Acylphosphatase and an antibody: reading an interface one replacement at a time

Target, acylphosphatase from Paramecium (possibly one domain of it): MIKKYFSFDFQVIGKVQGVFFRKFTKEQGTNLGLVGWVENQKDGSVKGVAQGDQKKCEEMIHWLSNVGSPKSKIEKMIKTNEREIDKLQYKDFSVRDDKKQK
Starting antibody Fv, heavy and light variable chains: VH: QVQLQQSGPELVRPGVSVKISCKGSGHDSDFYFSHWVRQSHVKSLEWIGVIAFNLGNTNYNQRFKGKATMTVDKSSSTAYLELARLTSEDSAIYYCSRLEFYSFGQKVYWGQGTTLTVSS VL: DIMLTQSPLSLPVSLGDQASISCRSSQGLNDGTVVNYYEWYLQKPGQSPKLLIYKISNRASGVPDRFSGSGSGTDFILKISRVEAEDLGVYYCFQARSQRFTFGGGTKLEIK

Backbone model:
Amino acid sequence: MIKKYFSFDFQVIGKVQGVFFRKFTKEQGTNLGLVGWVENQKDGSVKGVAQGDQKKCEEMIHWLSNVGSPKSKIEKMIKTNEREIDKLQYKDFSVRDDKKQK
Amino acid sequence: QVQLQQSGPELVRPGVSVKISCKGSGHDSDFYFSHWVRQSHVKSLEWIGVIAFNLGNTNYNQRFKGKATMTVDKSSSTAYLELARLTSEDSAIYYCSRLEFYSFGQKVYWGQGTTLTVSS
Amino acid sequence: DIMLTQSPLSLPVSLGDQASISCRSSQGLNDGTVVNYYEWYLQKPGQSPKLLIYKISNRASGVPDRFSGSGSGTDFILKISRVEAEDLGVYYCFQARSQRFTFGGGTKLEIK
Repeated sequence: MIKKYFSFDFQVIGKVQGVFFRKFTKEQGTNLGLVGWVENQKDGSVKGVAQGDQKKCEEMIHWLSNVGSPKSKIEKMIKTNEREIDKLQYKDFSVRDDKKQK
Repeated sequence: QVQLQQSGPELVRPGVSVKISCKGSGHDSDFYFSHWVRQSHVKSLEWIGVIAFNLGNTNYNQRFKGKATMTVDKSSSTAYLELARLTSEDSAIYYCSRLEFYSFGQKVYWGQGTTLTVSS
Repeated sequence: DIMLTQSPLSLPVSLGDQASISCRSSQGLNDGTVVNYYEWYLQKPGQSPKLLIYKISNRASGVPDRFSGSGSGTDFILKISRVEAEDLGVYYCFQARSQRFTFGGGTKLEIK
């Protein structure tokens, strides 16, 4: 039986750097059983990818949009590249260095 | 079936604090979002804040910062709202609400409400 | 803050009439990639609010098909094609966007 997963990309715009946003995103993603990554961007935003069970992805999307880290101030949460996948593409949920991104 | 049971009505004097509880049953996940909302005759429904059960992190309506404190107890599936330095303007019905997601939809559950009366 | 302005504040009807309730957001434009939540609730006398419509136009479980939601940008509408006695109460629009959660002021649907 082939298990199906969900994948989405995200970009969070607002006061989201210097407020532990990546740390809380990693913790939330890991606790939901999701894999992927989160990274600060040069423009001040935070981007990443999350993959896993579709229900847990919806919970993550809501958290990224409406809850965030305690001191964050979210102006927009942009969700793109939503797709069903048959294989997870990461082994854990990690924080990435923005200088080394593709 | 998910049910939210709130603590009973409160009649209190100005200046004190009160803590309202909201116990859930029928939940099968620790990753719900719990909201608090109040309703008065002067102002209709006012959103107070949201708390994520898994991390306990919160987002408050700015108008309720310093007034409201939300906490959760995951082991009992209970959310709490503490209200400080009460005045007659805090008299209202306080509701808890929980948001649950499904693959193609969502459900919202509401408690029965807790009436708070702050006597003048 | 995002404000939601409902109109009318009171909507007297006869049973069987069509009813239309408007909600205007002070900020809006869902371009399809910005995550946003728009909902409608009904509160009957003595009861907690109940979800009618989520994501602008989707009926919640158990909601009759005489209820429909629509809208875009800043303007959202709830329609009831044929009002029944069980539909009476106060209707609220609601939005959640970027840590900001707002209810409209309510529209009371009542018998003439």

Acylphosphatases are small enzymes that split acyl phosphates. The site on this one combines two helical stretches (F24 to L32 and Q54 to V67), a strand (K73 to T80) and the loop residues G68, P70 and S72. In the starting model the heavy chain mostly covers the helices. The light chain lies along the strand, where light T33 and V35 pair backbone to backbone with target K79 and M77, and it also reaches the end of the second helix.

Both the structures and the outcomes here are computed at the binding interface, not measured in a laboratory. Residues are numbered sequentially along each chain, not by an antibody scheme. Each variant is compared with the template, meaning the best design so far, and takes its place only if it is predicted to bind better.

1. Rate heavy E100Q, a replacement in CDR-H3, as positive, negative or null for affinity.
Prediction: Null, most likely, so the template stays. Heavy E100 forms a salt bridge with target K55. Heavy Q100 has no charge and makes no steady contact, and heavy F31 stops packing on target N31. The charge pair apparently contributes little to the predicted binding.

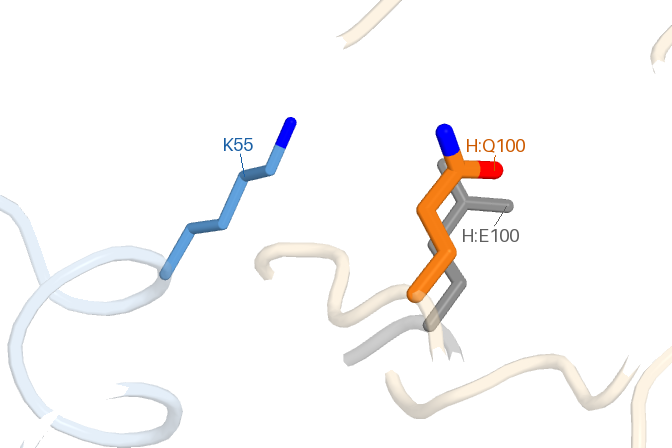
Heavy E100Q beside target K55, with the old side chain in gray, the new one in orange and the target residue in blue. Dashes in these pictures mark polar contacts in a single prediction; the description keeps to bonds found in a majority of the models.

2. I'd be much obliged if you could tell me whether heavy V50A, in CDR-H2, improves the affinity of this binder for the target.
Prediction: No, affinity drops, and by a large margin; the template is kept. Heavy V50 only grazes target N66 and V67. With A50 the model no longer settles on a dependable pose, so its contacts cannot be read. Alanine is smaller and fills less space, but such light contact does not by itself explain so large a fall.

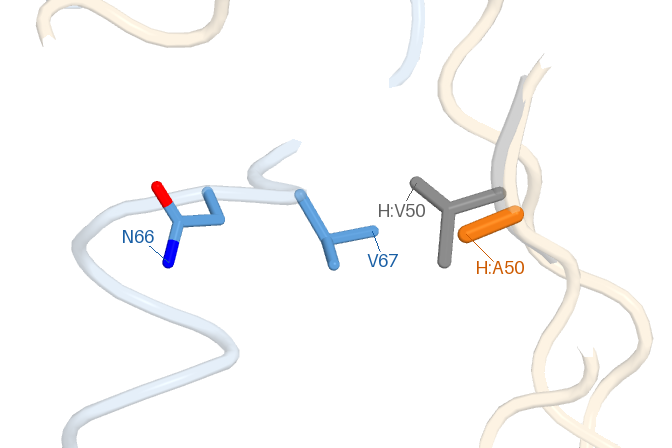
Heavy V50A near target N66 and V67, with the variant laid onto the template's pose.

3. Summarise the binding consequence of the variant pairing heavy F101Y (CDR-H3) with light V35S (CDR-L1).
Prediction: Reduced binding, and the template is unchanged. Heavy F101 packs on target E58, E59 and H62. Light V35 packs on I61, S65 and M77, and pairs with M77 through its backbone. The variant has no reliable pose to compare. Both replacements add a polar hydroxyl where a nonpolar side chain was packing, which may be the cost, but the pair cannot be separated.

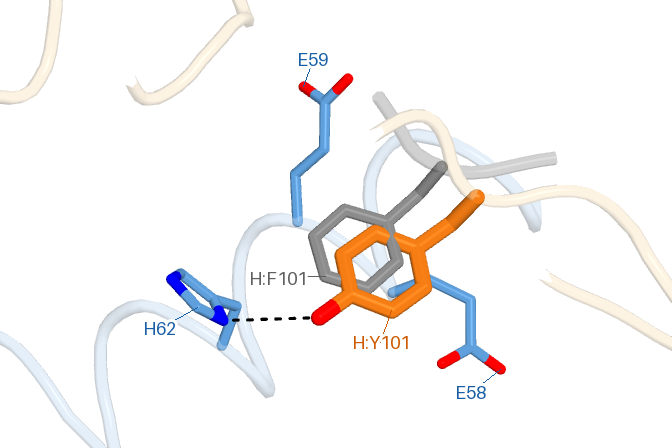
Heavy F101Y near target E58, E59 and H62.

4. Does combining light Y37V (CDR-L1) with light S98Q (CDR-L3) disrupt the binder's association with the target?
Prediction: Yes, association is disrupted, and the template holds its place. Light Y37 packs on target H62, while V37 makes no steady contact. Light S98 packs on I74 and E75 and hydrogen-bonds to the backbone of E75; Q98 adds packing on K76 but loses that hydrogen bond. Light T33 also stops packing on T80. Valine's smaller, non-aromatic side chain may be part of the loss.

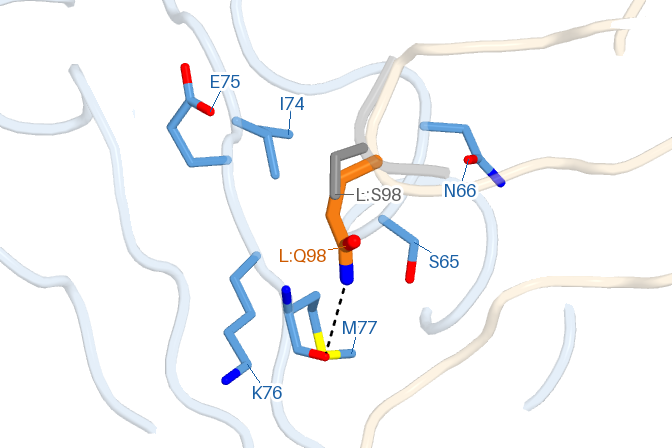
Light S98Q near target S65, N66, I74, E75, K76 and M77.

5. True or false: compared with the template, heavy F53P plus heavy N57T, both in CDR-H2, changes binding to the target very little.
Prediction: False; binding deteriorates, and the template remains. The whole pose shifts. Heavy P53 gains packing on target E59, where F53 had no steady contact. Heavy N57 gives up its hydrogen bond to the backbone of G68 and its packing on P70, and T57 packs on W63 and V67 instead. Heavy F31 loses N31 and L32, and heavy F33 exchanges W63 for E58. The new contacts seem not to repay the lost ones, though neither replacement can be blamed alone.

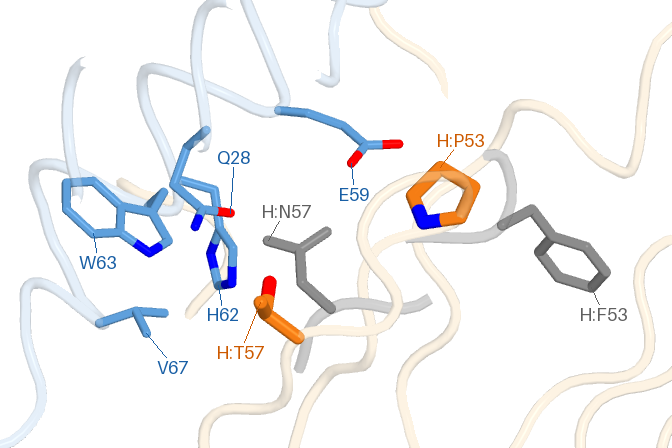
Heavy F53P and N57T near target Q28, E59, H62, W63 and V67, with the old binder laid onto the new pose.

6. I hope you don't mind my asking, but does joining heavy F33W (CDR-H1) to light S98H (CDR-L3) reduce how well the binder holds onto the target?
Prediction: Yes, the hold is greatly reduced, so the template stands. Heavy F33 packs on target E59, H62, W63 and V67, and light S98 touches I74 and E75. The variant gives no trustworthy pose. Both new side chains are larger than the old ones, so crowding is a fair guess, on one side or both.

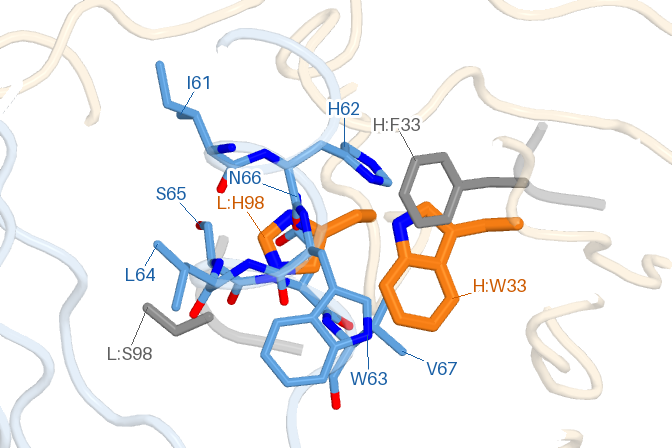
Heavy F33W and light S98H near target residues I61 to V67, with the variant laid onto the template's pose.

7. Rate heavy F101Y with light S98N, one replacement in each chain's third CDR, as positive, negative or null for affinity.
Prediction: Negative, most likely, and strongly so; the template does not change. Heavy F101 packs on target E58, E59 and H62, and light S98 packs on I74 and E75 and bonds to E75's backbone. No dependable pose replaces these contacts. Tyrosine's added polarity and asparagine's added size are both possible causes.

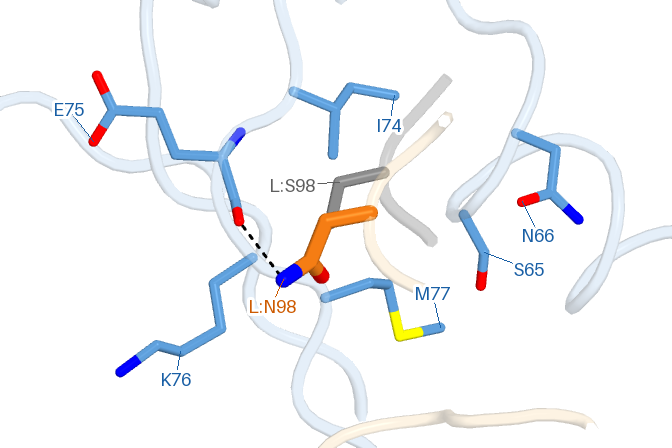
Light S98N near target S65, N66, I74, E75, K76 and M77.

8. I'd be much obliged if you could tell me whether heavy F31R (CDR-H1) and light V35M (CDR-L1) together improve affinity for the target.
Prediction: No, affinity drops sharply, and the template is retained. Heavy F31 packs on target N31 and L32; light V35 packs on I61, S65 and M77 and pairs with M77's backbone. The variant's pose is too uncertain to show what follows. Arginine puts a charge where an aromatic ring met L32, which may hurt, but methionine's share is unknown.

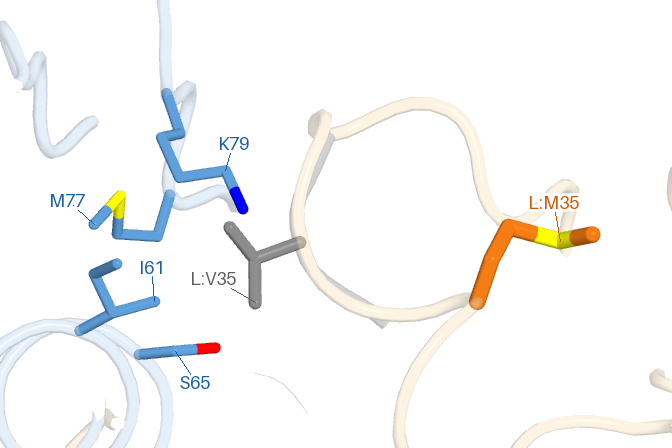
Light V35M near target I61, S65, M77 and K79, with the variant laid onto the template's pose.

9. Summarise the binding consequence of heavy F101W, a single replacement in CDR-H3.
Prediction: Reduced binding, so the template carries on. Heavy W101 still packs on target E59 and H62 but exchanges E58 for K55, and heavy F33 loses its packing on E59. Tryptophan is aromatic like phenylalanine but larger, so size is the likelier problem.

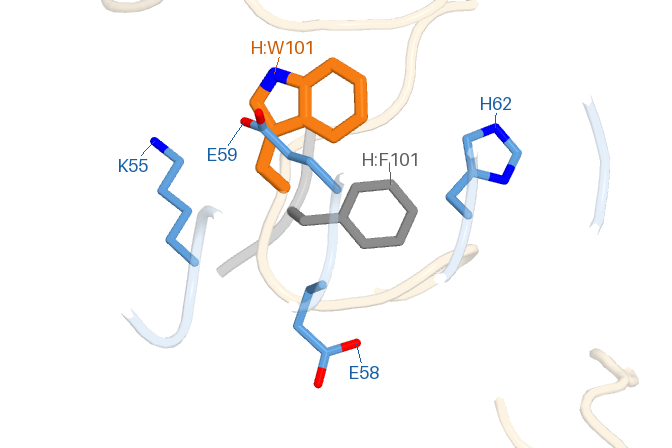
Heavy F101W near target K55, E58, E59 and H62.

10. Does heavy N54Y (CDR-H2) with heavy F101I (CDR-H3) disrupt the binder's association with the target?
Prediction: Yes, association is badly disrupted, and the template is not replaced. Heavy N54 hydrogen-bonds to target Q28, and heavy F101 packs on E58, E59 and H62. The variant reaches no reliable pose. Isoleucine lacks the aromatic ring that faced H62, a plausible part of the loss, but tyrosine at 54 may matter as much.

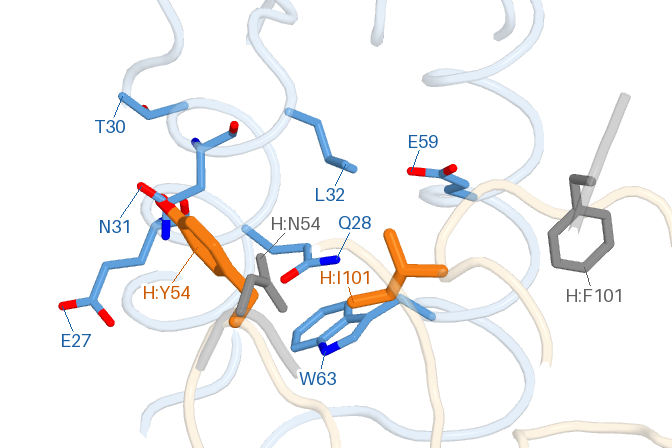
Heavy N54Y and F101I near target E27, Q28, T30, N31, L32, E59 and W63.

11. True or false: compared with the template, heavy F33L in CDR-H1 changes binding to the target very little.
Prediction: True, and the template stays put. Heavy L33 keeps the packing on target H62 and V67 but loses E59 and W63. Leucine is still nonpolar, which may be enough here even without the ring.

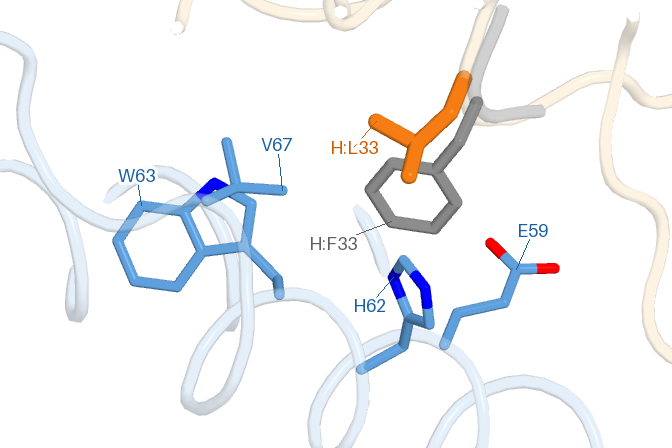
Heavy F33L near target E59, H62, W63 and V67.

12. I hope you don't mind my asking, but does light S98G in CDR-L3 reduce how well the binder holds onto the target?
Prediction: No, the hold becomes firmer, and this variant is the new template. Light S98's packing on target I74 and E75 and its bond to E75's backbone disappear. In their place, the backbone of light G98 hydrogen-bonds to N66. Light Q99 moves its backbone pairing from S65 to I74 and stops packing on N66. Glycine has no side chain, which may let the loop sit differently against the strand.

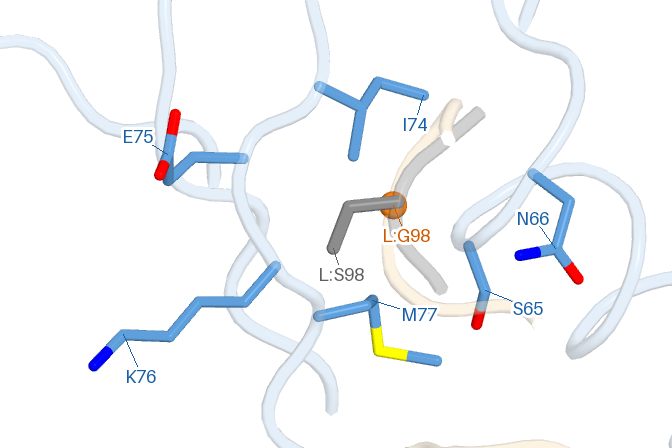
Light S98G near target S65, N66, I74, E75, K76 and M77.

13. Rate heavy S29Y (CDR-H1) plus heavy N57L (CDR-H2) as positive, negative or null for affinity.
Prediction: Negative, most likely, by a large margin; the template with light G98 stays. Heavy S29 has no steady contact to lose. Heavy N57 bonds to the backbone of target G68 and packs on P70. The variant's pose is unreliable. Leucine cannot make asparagine's hydrogen bond, but the bulky tyrosine may be equally at fault.

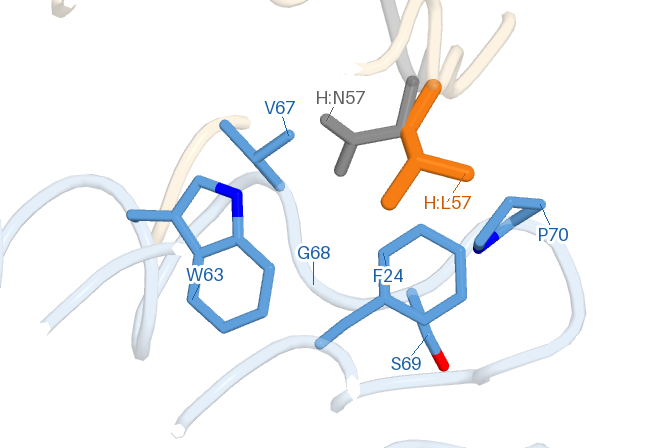
Heavy N57L near target F24, W63, V67, G68, S69 and P70, with the variant laid onto the template's pose.

14. I'd be much obliged if you could tell me whether heavy L55D, in CDR-H2, improves the affinity of this binder for the target.
Prediction: No, affinity drops steeply, and the template is kept. Heavy L55 packs on target E27 and Q28, and D55 leaves the model without a dependable pose. Aspartate would bring a negative charge towards E27, itself negative, so repulsion is a reasonable inference.

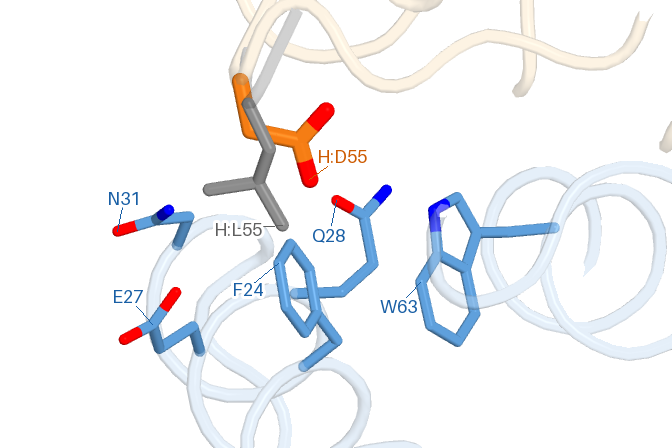
Heavy L55D near target F24, E27, Q28, N31 and W63, with the variant laid onto the template's pose.

15. Summarise the binding consequence of light G98S with light F101I, both in CDR-L3.
Prediction: Reduced binding, so the template keeps G98 and F101. Light S98 regains its packing on target I74 and E75 and its bond to E75's backbone, but G98's backbone bond to N66 goes. Light I101 loses F101's packing on N66, and light Q99 loses its pairing with I74 and its packing on K73. Light Y37 gains a bond to H62's backbone but no longer packs on N66. The loss of Q99's pairing may weigh most, though the two replacements are not separated.

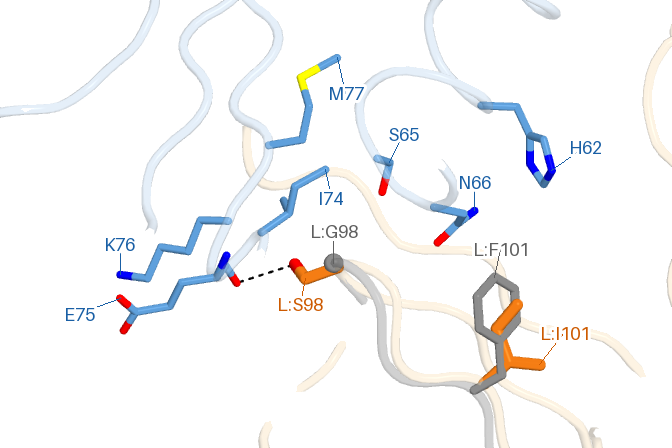
Light G98S and F101I near target H62, S65, N66, I74, E75, K76 and M77.

16. Does heavy L55E (CDR-H2) with light Y37M (CDR-L1) disrupt the binder's association with the target?
Prediction: Yes, association is severely disrupted, and the template survives. Heavy E55 has no steady contact where L55 packed on target E27 and Q28. Light M37 still packs on H62 but not on N66, and light Q99 loses its bond to the backbone of S72. An acid near E27 is again a likely cost, with methionine's part unresolved.

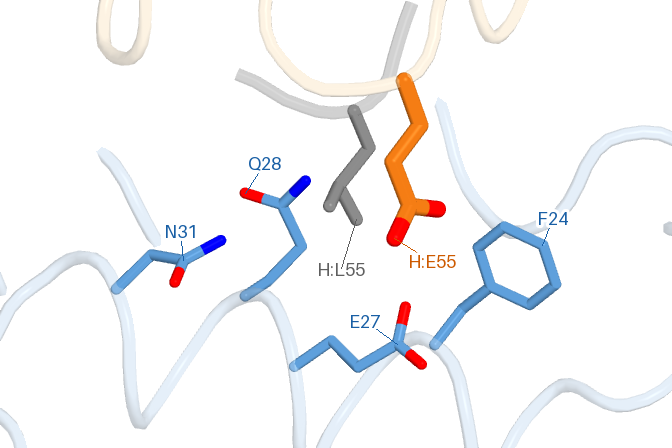
Heavy L55E near target F24, E27, Q28 and N31.

17. True or false: compared with the template, light K55H (CDR-L2) plus light R97L (CDR-L3) changes binding to the target very little.
Prediction: False; binding improves, and the variant becomes the template. Light K55 merely grazed target E58, and H55 makes no steady contact. Light L97, like R97, only skims N66 and E75, now with K76 as well. The clearer gains are next door: light Q99 bonds to the backbone of K73, and light R100 to that of E75. The contacts do not show which replacement brings this about.

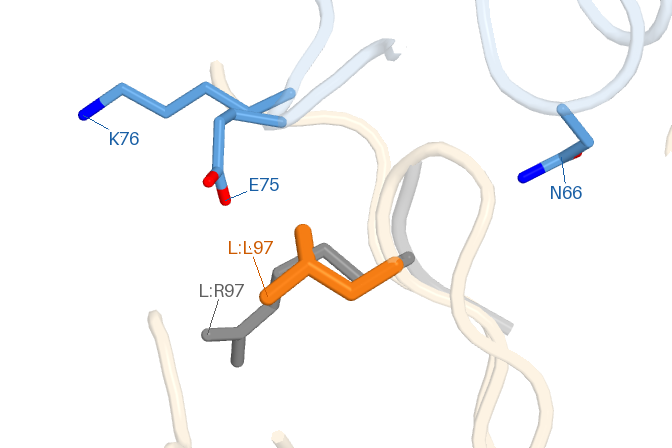
Light R97L near target N66, E75 and K76.

18. I hope you don't mind my asking, but does light T33N (CDR-L1) with light F101N (CDR-L3) reduce how well the binder holds onto the target?
Prediction: No, the hold becomes firmer, and the variant is carried forward. Light N33 keeps T33's backbone pairing with target K79 and its packing on T80. Light N101 replaces F101's packing on N66 with a hydrogen bond, and light Y37 now both bonds to and packs on H62. In exchange, heavy N57 loses G68 and P70, and light Q99 loses S72. A polar side chain suits polar N66, which may help, though the pair was tested only together.

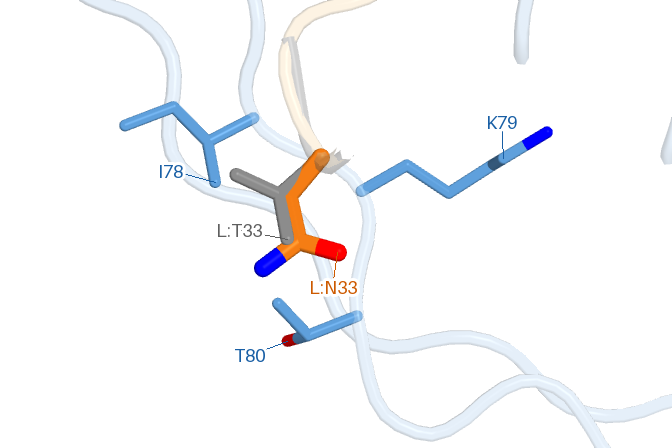
Light T33N near target I78, K79 and T80.

That last variant is the overall best, and it is predicted to bind far better than the start. It carries five replacements, all in the light chain: T33N, K55H, R97L, S98G and F101N.
Final design, heavy and light variable chains: VH: QVQLQQSGPELVRPGVSVKISCKGSGHDSDFYFSHWVRQSHVKSLEWIGVIAFNLGNTNYNQRFKGKATMTVDKSSSTAYLELARLTSEDSAIYYCSRLEFYSFGQKVYWGQGTTLTVSS VL: DIMLTQSPLSLPVSLGDQASISCRSSQGLNDGNVVNYYEWYLQKPGQSPKLLIYHISNRASGVPDRFSGSGSGTDFILKISRVEAEDLGVYYCFQALGQRNTFGGGTKLEIK

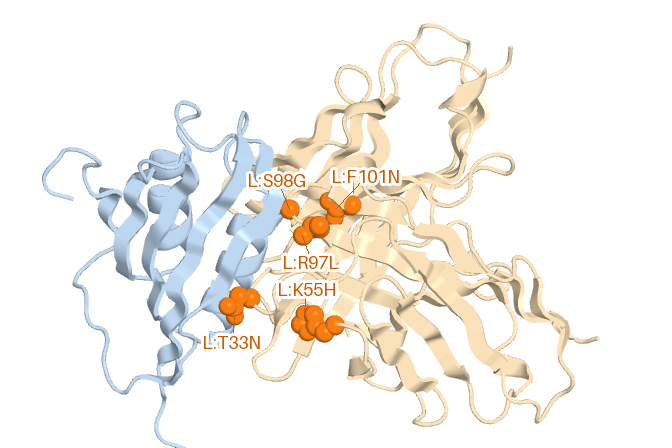
The whole final complex, with the target in pale blue, the binder in pale orange and the side chains that differ from the start as orange spheres.

What does this target want from a binder? Against the helices, the predictions favor nonpolar side chains from the heavy chain. Position 101 favors phenylalanine: tryptophan alone costs binding, and tyrosine and isoleucine appear only in losing pairs. Position 55 favors leucine, and acids should be avoided beside target E27. Position 50 favors valine over alanine, for reasons the contacts leave open. Position 33 is more forgiving, since leucine does about as well as phenylalanine. The salt bridge from heavy E100 to K55 looks dispensable.

Along the strand, the light chain needs its backbone pairing at positions 33 and 35, and valine at 35 is the safer choice, though its alternatives were tried only in pairs. Position 98 favors glycine; every larger residue tried there sits in a weaker design. Position 101 seems to favor a polar partner for N66, and position 37 an aromatic one for H62, but both lessons rest on paired replacements. So does the gain from light K55H and R97L. Whether the final design binds at all remains to be tested.